Nanobody against dihydroneopterin aldolase: what each mutation does at the interface

The target is 7,8-dihydroneopterin aldolase from an Acidobacteriota bacterium, an enzyme of folate biosynthesis. The binder is a nanobody, numbered straight along the chain rather than by an antibody scheme. Every structure and every outcome below is computed by a structure prediction model; no assay has measured any of it.

Target sequence: MDKIFLEGIRLGIKVGTTKEERSKPQPCRLDLTLVANLDQAGRTGELEGTVDYARVFKSVEKICLDETFTLLEEVAYQVCCQILENFEVKQVKLRIRKLQPFSDQLDSVGIEIKRKRRNVKK
Starting binder sequence: DVQLVESGGGLVQPGGSLRLSCAYSGSFSRLFLMDWYRQAPGKERELVAGIQEGVFSDADSTNYADSVKGRFTISRDSAKNTVYLQMNSLKPEDTAVYYCNAVDMSDDKADDYWGQGTQVTVSS

This is the structural model for those sequences.
């Protein structure tokens, strides 16, 4: 399956189960894998035959900077939904990690989710 | 390494204004979460305001403590590698040492850096 990678996205996200955590951005890392058909772009060299990863990055940035979240799962859900809705992507995998959540006691905590474009059957 | 130098503190009467500056140098500044904190005598250090520049965002993302919303404004001038805190309508309870903080986003360590602090005193 053809894939596009956006790796090591660096964003501060207001996320956490406490009011204190949500009051300021927490350092996060996001990694995206997008499943898309790349045959047309490979044959023609035309940008319309592929997914514009700069636009994907801008969309992720806007979601993460404009909102406040309780759970990493909420961040991941909104990011994945927006990508599937606005881009020609069959499947998106997102790994998101919150860095240093307990200072020097834990390097990161994170989740990884995978979402597929829902095909209308009947 | 990143170095942070605060300036602009001083003595001011209630209702007055001050502008704090945090000049930063060293690593690439775009990769930092920049915050202002304050610590009053006998109290814990508390967040005042934060700012984050997006790569494609039209405007900086800002956040404020409830106690300063509407009175304080955080901003940045990337050409000068400086973050500002404009403090208006100052109250005696704003008296504190104000610290600039940066979280390095360039790697997964998320190291943070602190300036030496600048004193703000609001009294008659």
């Amino acid at each position: 399956m053809d894939k596009i990678f956006l790796e090591g996205i660096r964003l501060g996200i207001k996320v956490g189960t406490t009011k204190e955590e949500r009051s300021k951005p927490q350092p996060c890392r996001l990694d995206l894998t997008l499943v898309a058909n790349l045959d047309q772009a490979g044959r023609t060299g035309e940008l319309e035959g592929t997914v514009d990863y700069a636009r994907v990055f801008k969309s992720v940035e806007k979601i993460c900077l404009d909102e406040t979240f309780t759970l990493l799962e909420e961040v991941a859900y909104q990011v994945c939904c927006q990508i599937l809705e606005n881009f020609e992507v069959k499947q998106v995998k997102l790994r998101i990690r919150k860095l240093q959540p307990f200072s020097d006691q834990l390097d990161s905590v994170g989740i990884e989710i995978k979402r597929k474009r829902r095909n209308v059957k009947k | 390494d990143v170095q942070l130098v605060e300036s602009g503190g001083g003595l001011v009467q209630p209702g007055g204004s001050l502008r704090l500056s945090c000049a930063y140098s060293g690593s690439f500044s775009r990769l930092f979460l920049m915050d202002w904190y304050r610590q009053a005598p006998g109290k814990e250090r508390e967040l005042v305001a934060g700012i984050q520049e997006g790569v494609f965002s039209d405007a900086d993302s800002t956040n404020y403590a409830d106690s300063v919303k509407g009175r304080f404004t955080i901003s940045r001038d990337s050409a000068k590698n400086t973050v500002y805190l404009q403090m208006n309508s100052l109250k005696p309870e704003d008296t504190a040492v104000y610290y600039c903080n940066a979280v390095d986003m360039s790697d997964d360590k998320a190291d943070d850096y602190w300036g030496q602090g600048t004193q703000v005193t609001v009294s008659s």

In the starting model, all three binder loops touch the target. In CDR1, Leu33 packs on target Gly12, Pro25 and Pro27. In CDR2, Gln52 hydrogen-bonds to the backbone of target Gly12, while Val55 and Phe56 pack on target Phe57. In CDR3, Met105 sits against target Arg10, Leu11 and Pro27, and Asp108 forms salt bridges with target Arg29 and Arg97. The site therefore mixes greasy patches with charges of both signs. Each trial is compared with the parent sequence, meaning the best design so far.

1. Trial 1 puts glutamate in place of Leu31 and glycine in place of Asp35, both in or beside CDR1. Leu31 only grazes target Arg10, and Asp35 is just within reach of target Lys24. When the pair is modeled, the complex is predicted to be destabilized, so the parent sequence stays. Glu31 does gain a salt bridge with Arg10, but the binder shifts: Leu33 loses Pro27, and Gln52 no longer packs on Gly12 or Leu65. The new charge pair probably doesn't repay that lost packing.

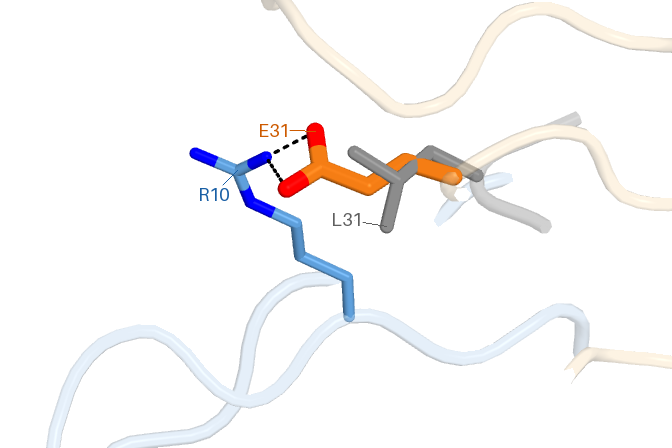
Glutamate in place of Leu31, near target Arg10; the old side chain is gray, the new one orange and the target's residues blue. The close-ups each come from a single predicted structure, whose polar contacts are dashed; a bond that most other predictions lack is treated as absent in the text.

2. Trial 2 changes two neighbors in CDR3: valine in place of Asp107 and phenylalanine in place of Asp108. The backbone of Asp107 hydrogen-bonds to target Arg29, and Asp108 holds the salt bridges with Arg29 and Arg97. Versus the parent sequence, the double mutant is predicted to bind worse and is dropped. Phe108 still packs on Arg97, but Val107 makes only loose contact. A likely reason is that neither new side chain carries a negative charge to pair with the arginines.

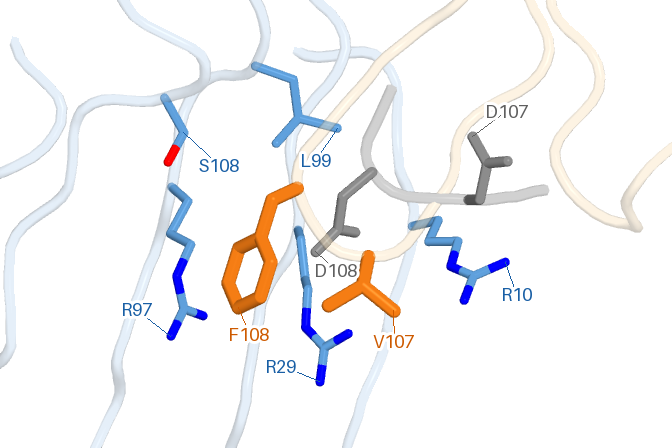
Valine in place of Asp107 and phenylalanine in place of Asp108, with target Arg29 and Arg97 among the residues drawn.

3. Trial 3 combines leucine in place of Gln52 with tryptophan in place of Asp107. Gln52 packs on target Gly12 and Leu65 and hydrogen-bonds to the Gly12 backbone; Asp107 offers its backbone to Arg29. The variant is annotated as strongly affinity-lowering, again a prediction, and the parent sequence stands. The model can't settle on a reliable placement, so there are no new contacts to read. Leucine's side chain can't hydrogen-bond, which may contribute, but the tryptophan could matter just as much.

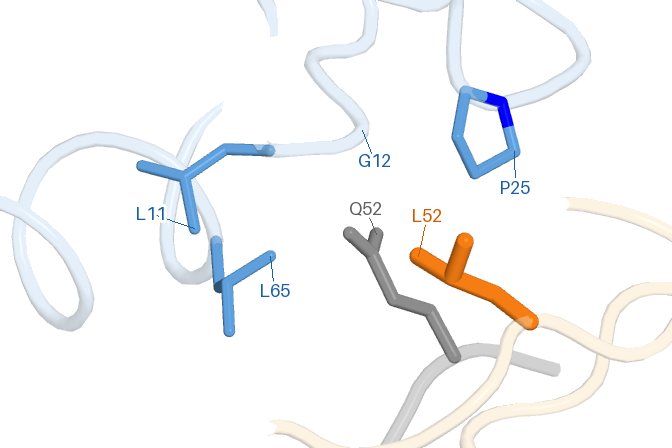
Leucine in place of Gln52, with target Leu11, Gly12, Pro25 and Leu65.

4. Trial 4 is a single mutation, methionine in place of Leu31, the residue that grazes target Arg10. Carrying it, the binder is predicted to bind about like the parent sequence, which is kept. Met31 now packs on Arg10, and Asp107 and Asp108 pick up contacts with that arginine too, while backbone hydrogen bonds from Met105 and Asp107 are lost. These gains and losses may roughly cancel.

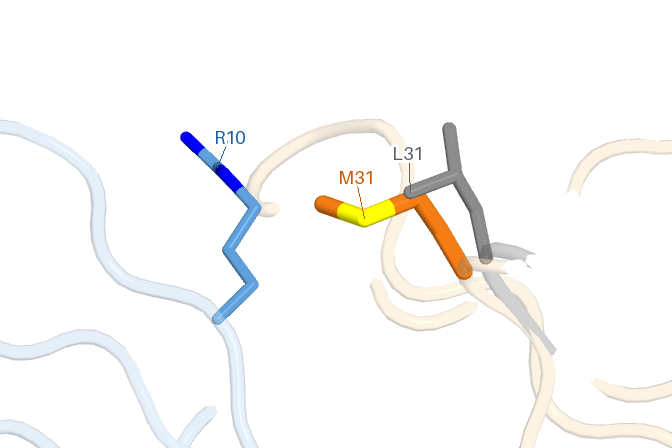
Methionine in place of Leu31, near target Arg10.

5. Trial 5 trims two hydrophobic residues: valine in place of Leu33 and leucine in place of Phe56. Leu33 packs on target Gly12, Pro25 and Pro27; Phe56 packs on Phe57 and Lys58, with a backbone hydrogen bond to Glu61. We'd expect binding to be weaker than the parent sequence's, so neither mutation is carried forward. Val33 keeps only Pro25, whereas Leu56 keeps its contacts and adds Ala54. The smaller side chain at 33 plausibly covers less of the surface, though the trial doesn't separate the two.

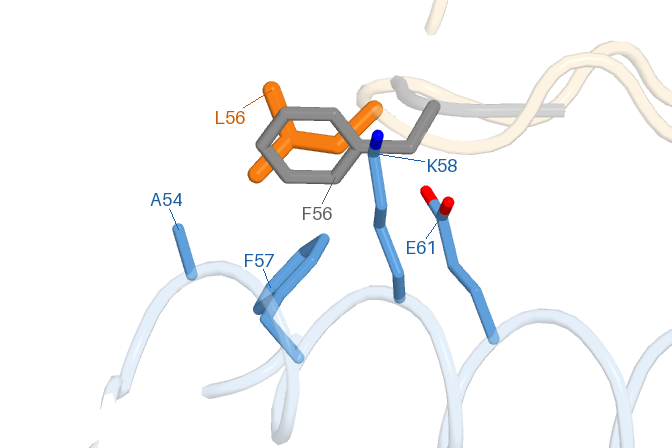
Leucine in place of Phe56, with target Ala54, Phe57, Lys58 and Glu61.

6. Trial 6 places glutamate where Gly54 sits in CDR2, lightly touching target Glu61 and Leu65. When this single mutation is modeled, the complex is predicted to be strongly destabilized, and the parent sequence stays. No dependable pose emerges. Repulsion is the probable cause, since the new negative charge would sit near Glu61 and Asp66, both acidic.

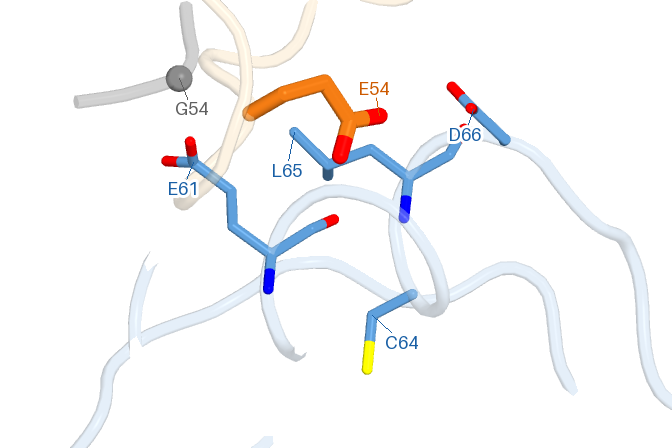
Glutamate in place of Gly54, laid onto the earlier design's pose, with target Glu61, Leu65 and Asp66 among the residues drawn.

7. Trial 7 pairs leucine in place of Phe32 with threonine in place of Ala110. Phe32 has no steady target contact, while Ala110 packs on target Pro27 and Leu99. Versus the parent sequence, this variant is predicted to bind better, and both mutations are carried forward. Leu32 now packs on Arg10, Leu11 and Pro27. Thr110 keeps its packing and adds hydrogen bonds to Gln100 from both side chain and backbone. Threonine's hydroxyl likely helps, but the trial can't say which mutation matters more.

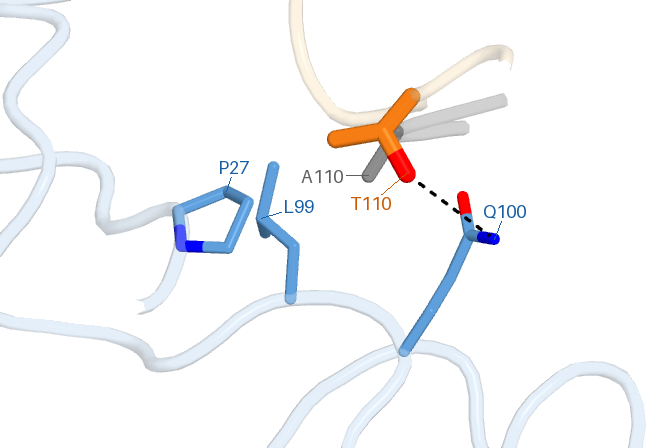
Threonine in place of Ala110, with target Pro27, Leu99 and Gln100.

8. Trial 8 puts tyrosine in place of Gly54 and asparagine in place of the new Thr110. Gly54 barely meets Glu61 and Leu65; Thr110 has the Gln100 hydrogen bonds and the packing just described. The variant is annotated as affinity-lowering by prediction, so the parent sequence remains. Tyr54 packs on Glu61 and Leu65 and hydrogen-bonds to Asp66, yet Asn110 loses both bonds to Gln100, and Leu32 lets go of Leu11 and Pro27. Those losses may outweigh the gain at 54.

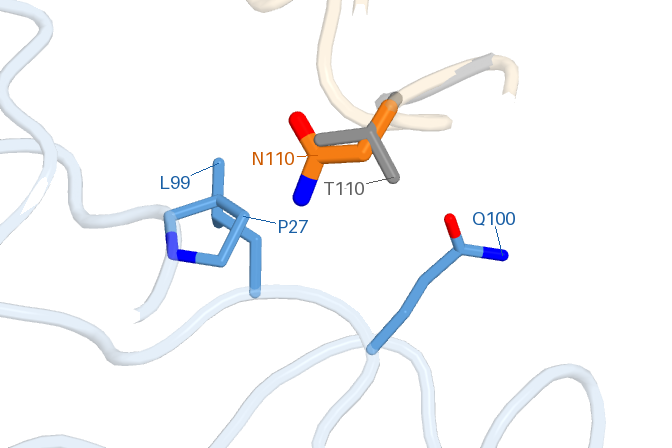
Asparagine in place of Thr110, with target Pro27, Leu99 and Gln100.

9. Trial 9 brings glutamine in place of Leu33 and asparagine in place of Ser57. Leu33 now packs on Pro25, and Ser57 hydrogen-bonds to Glu61 through both backbone and side chain. Carrying these two, the binder is predicted to bind far worse than the parent sequence, and they are discarded. The model finds no trustworthy arrangement. A polar side chain facing a proline is a plausible problem, but the share due to Asn57 is unknown.

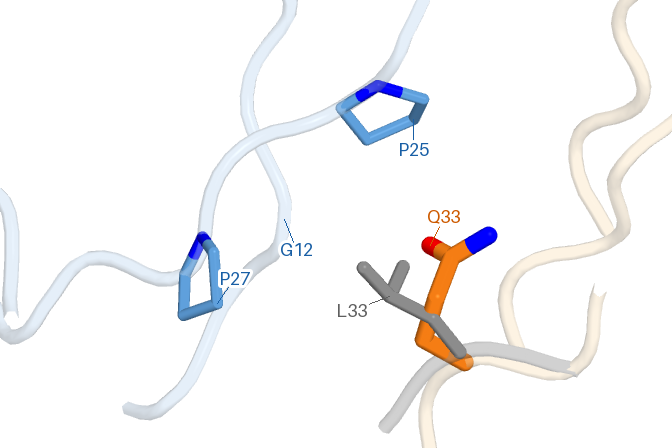
Glutamine in place of Leu33, laid onto the earlier design's pose, with target Gly12, Pro25 and Pro27.

10. Trial 10 tests methionine in place of Gln52 together with isoleucine in place of Val55. Gln52 packs on Gly12 and hydrogen-bonds to its backbone; Val55 packs on Phe57, with a backbone hydrogen bond to Glu61. We'd expect binding to be far weaker than the parent sequence's, so both are dropped. Ile55 keeps all of Val55's contacts. Met52 packs on Gly12 and Leu65 but has lost the hydrogen bond, which its side chain can't replace; that is the likelier weak point. Binder Arg30 also ends up near target Arg10, a like charge.

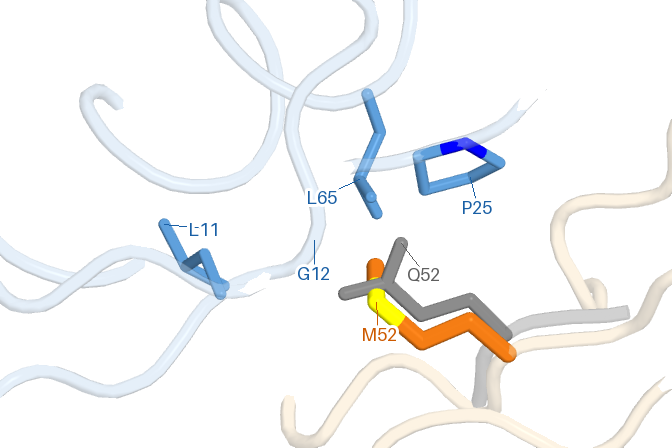
Methionine in place of Gln52, with target Leu11, Gly12, Pro25 and Leu65.

11. Trial 11 has arginine in place of Gly54 and serine in place of Asp112. Gly54 is still only brushing Glu61 and Leu65, and Asp112 has no steady target contact. When both are modeled, the complex is predicted to be stabilized, and they join the parent sequence. Arg54 packs on Glu61 and Leu65 and forms a salt bridge with Asp66, whereas Ser112 touches nothing. Opposite charges probably explain the gain, though an indirect effect of Ser112 isn't excluded.

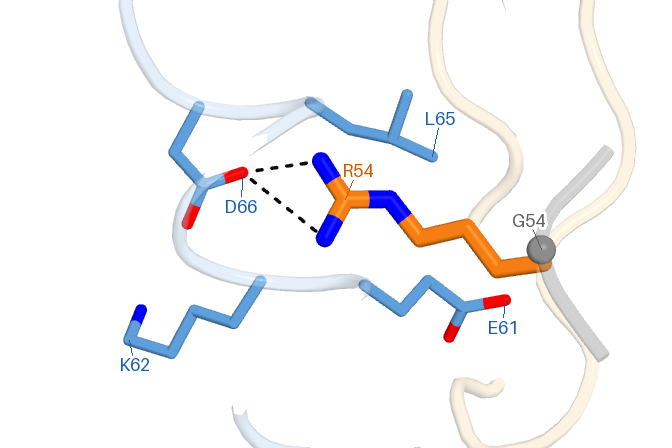
Arginine in place of Gly54, with target Glu61, Lys62, Leu65 and Asp66.

12. Trial 12 sets methionine in place of Leu32 and phenylalanine in place of Gln52. Leu32 packs on Arg10, Leu11 and Pro27; Gln52 packs on Gly12 and Leu65 and bonds to the Gly12 backbone. Versus the parent sequence, the double mutant is predicted to bind far worse, and it goes no further. Met32 loses steady contact altogether. Phe52 packs on Leu11 and Leu65, but its side chain can't restore the hydrogen bond. Either change could be responsible.

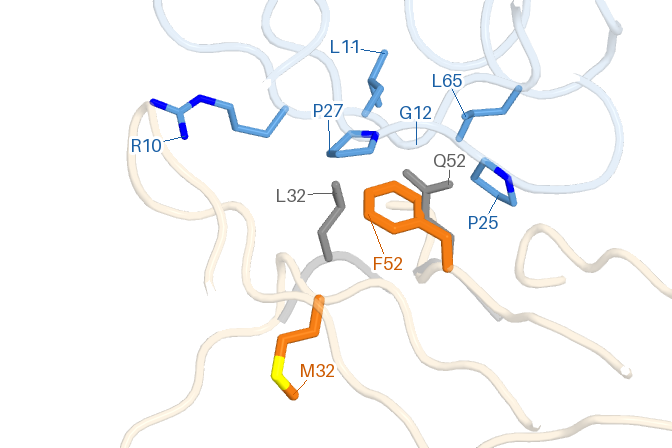
Methionine in place of Leu32 and phenylalanine in place of Gln52, with target Arg10, Leu11, Gly12 and Leu65 among the residues drawn.

13. Trial 13 returns phenylalanine to position 32, in place of Leu32, and puts valine in place of Asp108. Leu32 covers Arg10, Leu11 and Pro27; Asp108 holds Arg29 and Arg97. The variant is annotated as strongly affinity-lowering, by prediction, and the parent sequence is retained. Phe32 still packs on Leu11 and Pro27 but not Arg10, and Val108 has no steady contact. Losing the charge that pairs with two arginines is a reasonable suspect, with Phe32's part unresolved.

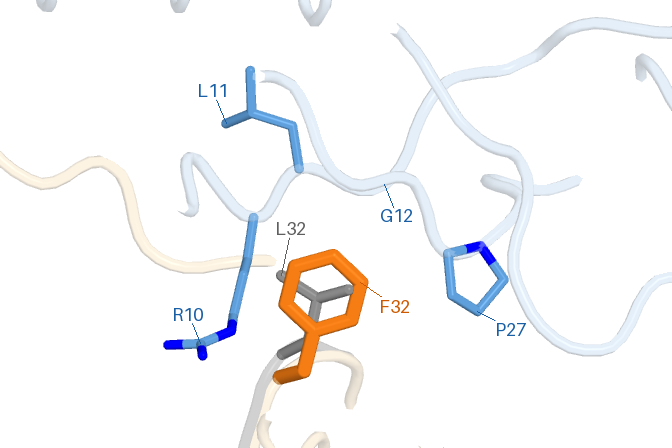
Phenylalanine in place of Leu32, with target Arg10, Leu11, Gly12 and Pro27.

14. Trial 14 is lysine in place of Ser29, a CDR1 residue that hydrogen-bonds to target Arg10. Carrying it, the binder is predicted to bind about like the parent sequence, which stays unchanged. Lys29 makes no steady contact, and neighboring Arg30 stops packing on Arg10. Lysine and Arg10 are both positive, so a close approach is unlikely to be favorable, yet the loss seems to cost little.

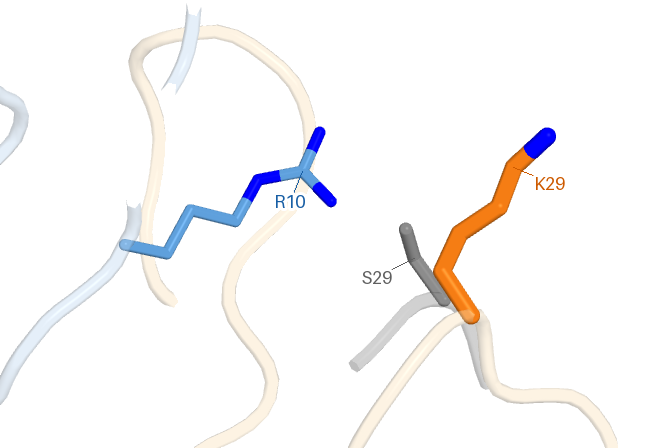
Lysine in place of Ser29, near target Arg10.

15. Trial 15 replaces Ser57 in CDR2 with glycine. In the current parent sequence, Ser57 has no steady contact with the target. We'd expect binding to be stronger than the parent sequence's, and Gly57 is carried forward. It touches nothing on the target either, so the contacts don't explain the improvement.

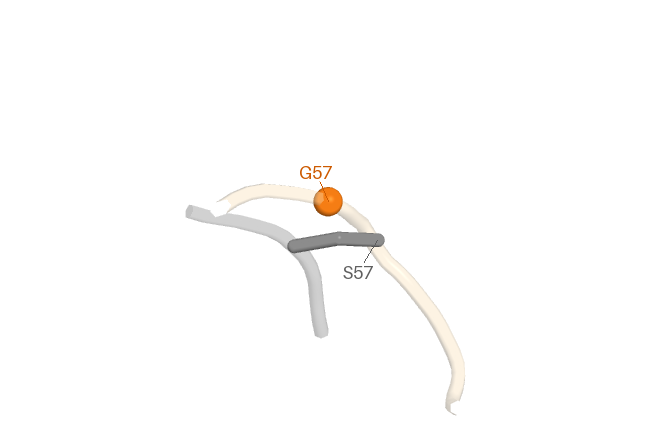
Glycine in place of Ser57, with no target residue close enough to be drawn.

16. Trial 16 revisits position 29 with tyrosine in place of Ser29 and its hydrogen bond to Arg10. When it is modeled, the complex is predicted to be essentially unaffected, so the parent sequence is kept. Tyr29 has no steady contact of its own, but the backbones of Ser106 and Asp107 gain hydrogen bonds to Arg10 and Arg29. Those may offset the lost bond.

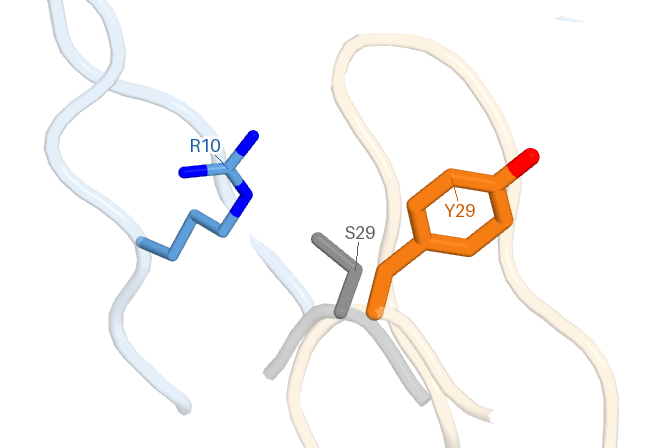
Tyrosine in place of Ser29, near target Arg10.

17. Trial 17 joins histidine in place of Gln52 with asparagine in place of Arg54. Gln52 has its Gly12 and Leu65 contacts; Arg54 packs on Glu61 and Leu65 and pairs with Asp66. Versus the parent sequence, the double mutant is predicted to bind far worse and is rejected. His52 keeps the hydrogen bond to the Gly12 backbone but loses Leu65, and Asn54 packs only on Leu65. Asparagine is uncharged, so the lost salt bridge with Asp66 is a likely contributor, alongside whatever His52 costs.

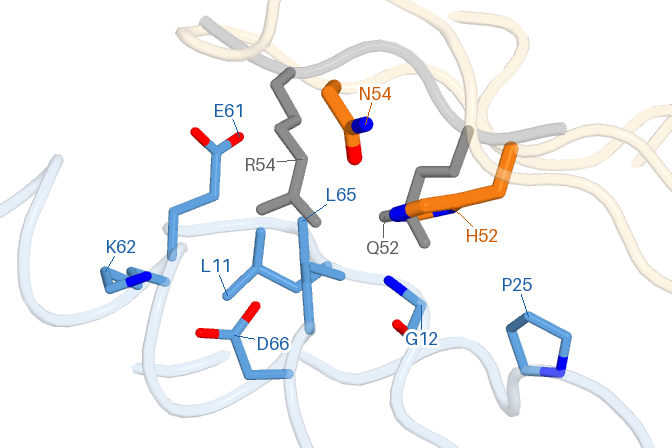
Histidine in place of Gln52 and asparagine in place of Arg54, with target Gly12, Glu61, Leu65 and Asp66 among the residues drawn.

The best design overall is therefore the parent sequence left by trial 15, with Leu32, Arg54, Gly57, Thr110 and Ser112. It is predicted to bind far better than the starting design.

Final binder sequence: DVQLVESGGGLVQPGGSLRLSCAYSGSFSRLLLMDWYRQAPGKERELVAGIQERVFGDADSTNYADSVKGRFTISRDSAKNTVYLQMNSLKPEDTAVYYCNAVDMSDDKTDSYWGQGTQVTVSS

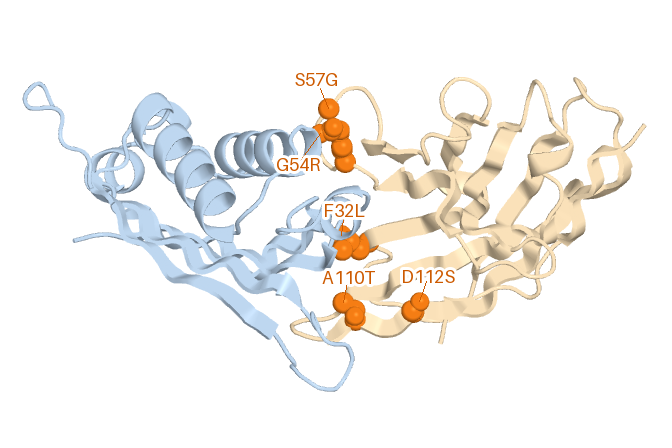
The whole final complex, target pale blue and binder pale orange, with the side chains that differ from the start shown as orange spheres.

So what does this target want from a binder? The predictions favor glutamine at position 52, packing on target Gly12 and Leu65 while hydrogen-bonding to the Gly12 backbone. Leucine, methionine, phenylalanine and histidine there all coincide with large predicted losses, though each came with a second mutation.

At position 54, facing Glu61 and Asp66, a positive side chain looks best. Glutamate, tested alone, is strongly disfavored, so avoid adding negative charge there. At position 108 the signs reverse: keep aspartate for Arg29 and Arg97, since both uncharged replacements appear in weakened variants.

For the greasy patch around Leu11, Pro25 and Pro27, the predictions favor leucine at 32 and 33. The alternatives tried there all sit in losing pairs, so the evidence is suggestive rather than clean. Threonine at 110 suits Pro27, Leu99 and Gln100 better than its contacts as alanine or asparagine would suggest, with the same caution about paired mutations.

Positions 29 and 31 look more forgiving: lysine or tyrosine at 29 and methionine at 31 change little, although glutamate at 31 appears in a weakened pair. Glycine at 57 is favored on its own evidence, for reasons the contacts don't reveal. The broader lesson is that a new contact isn't automatically a gain: check what the rest of the interface gives up for it.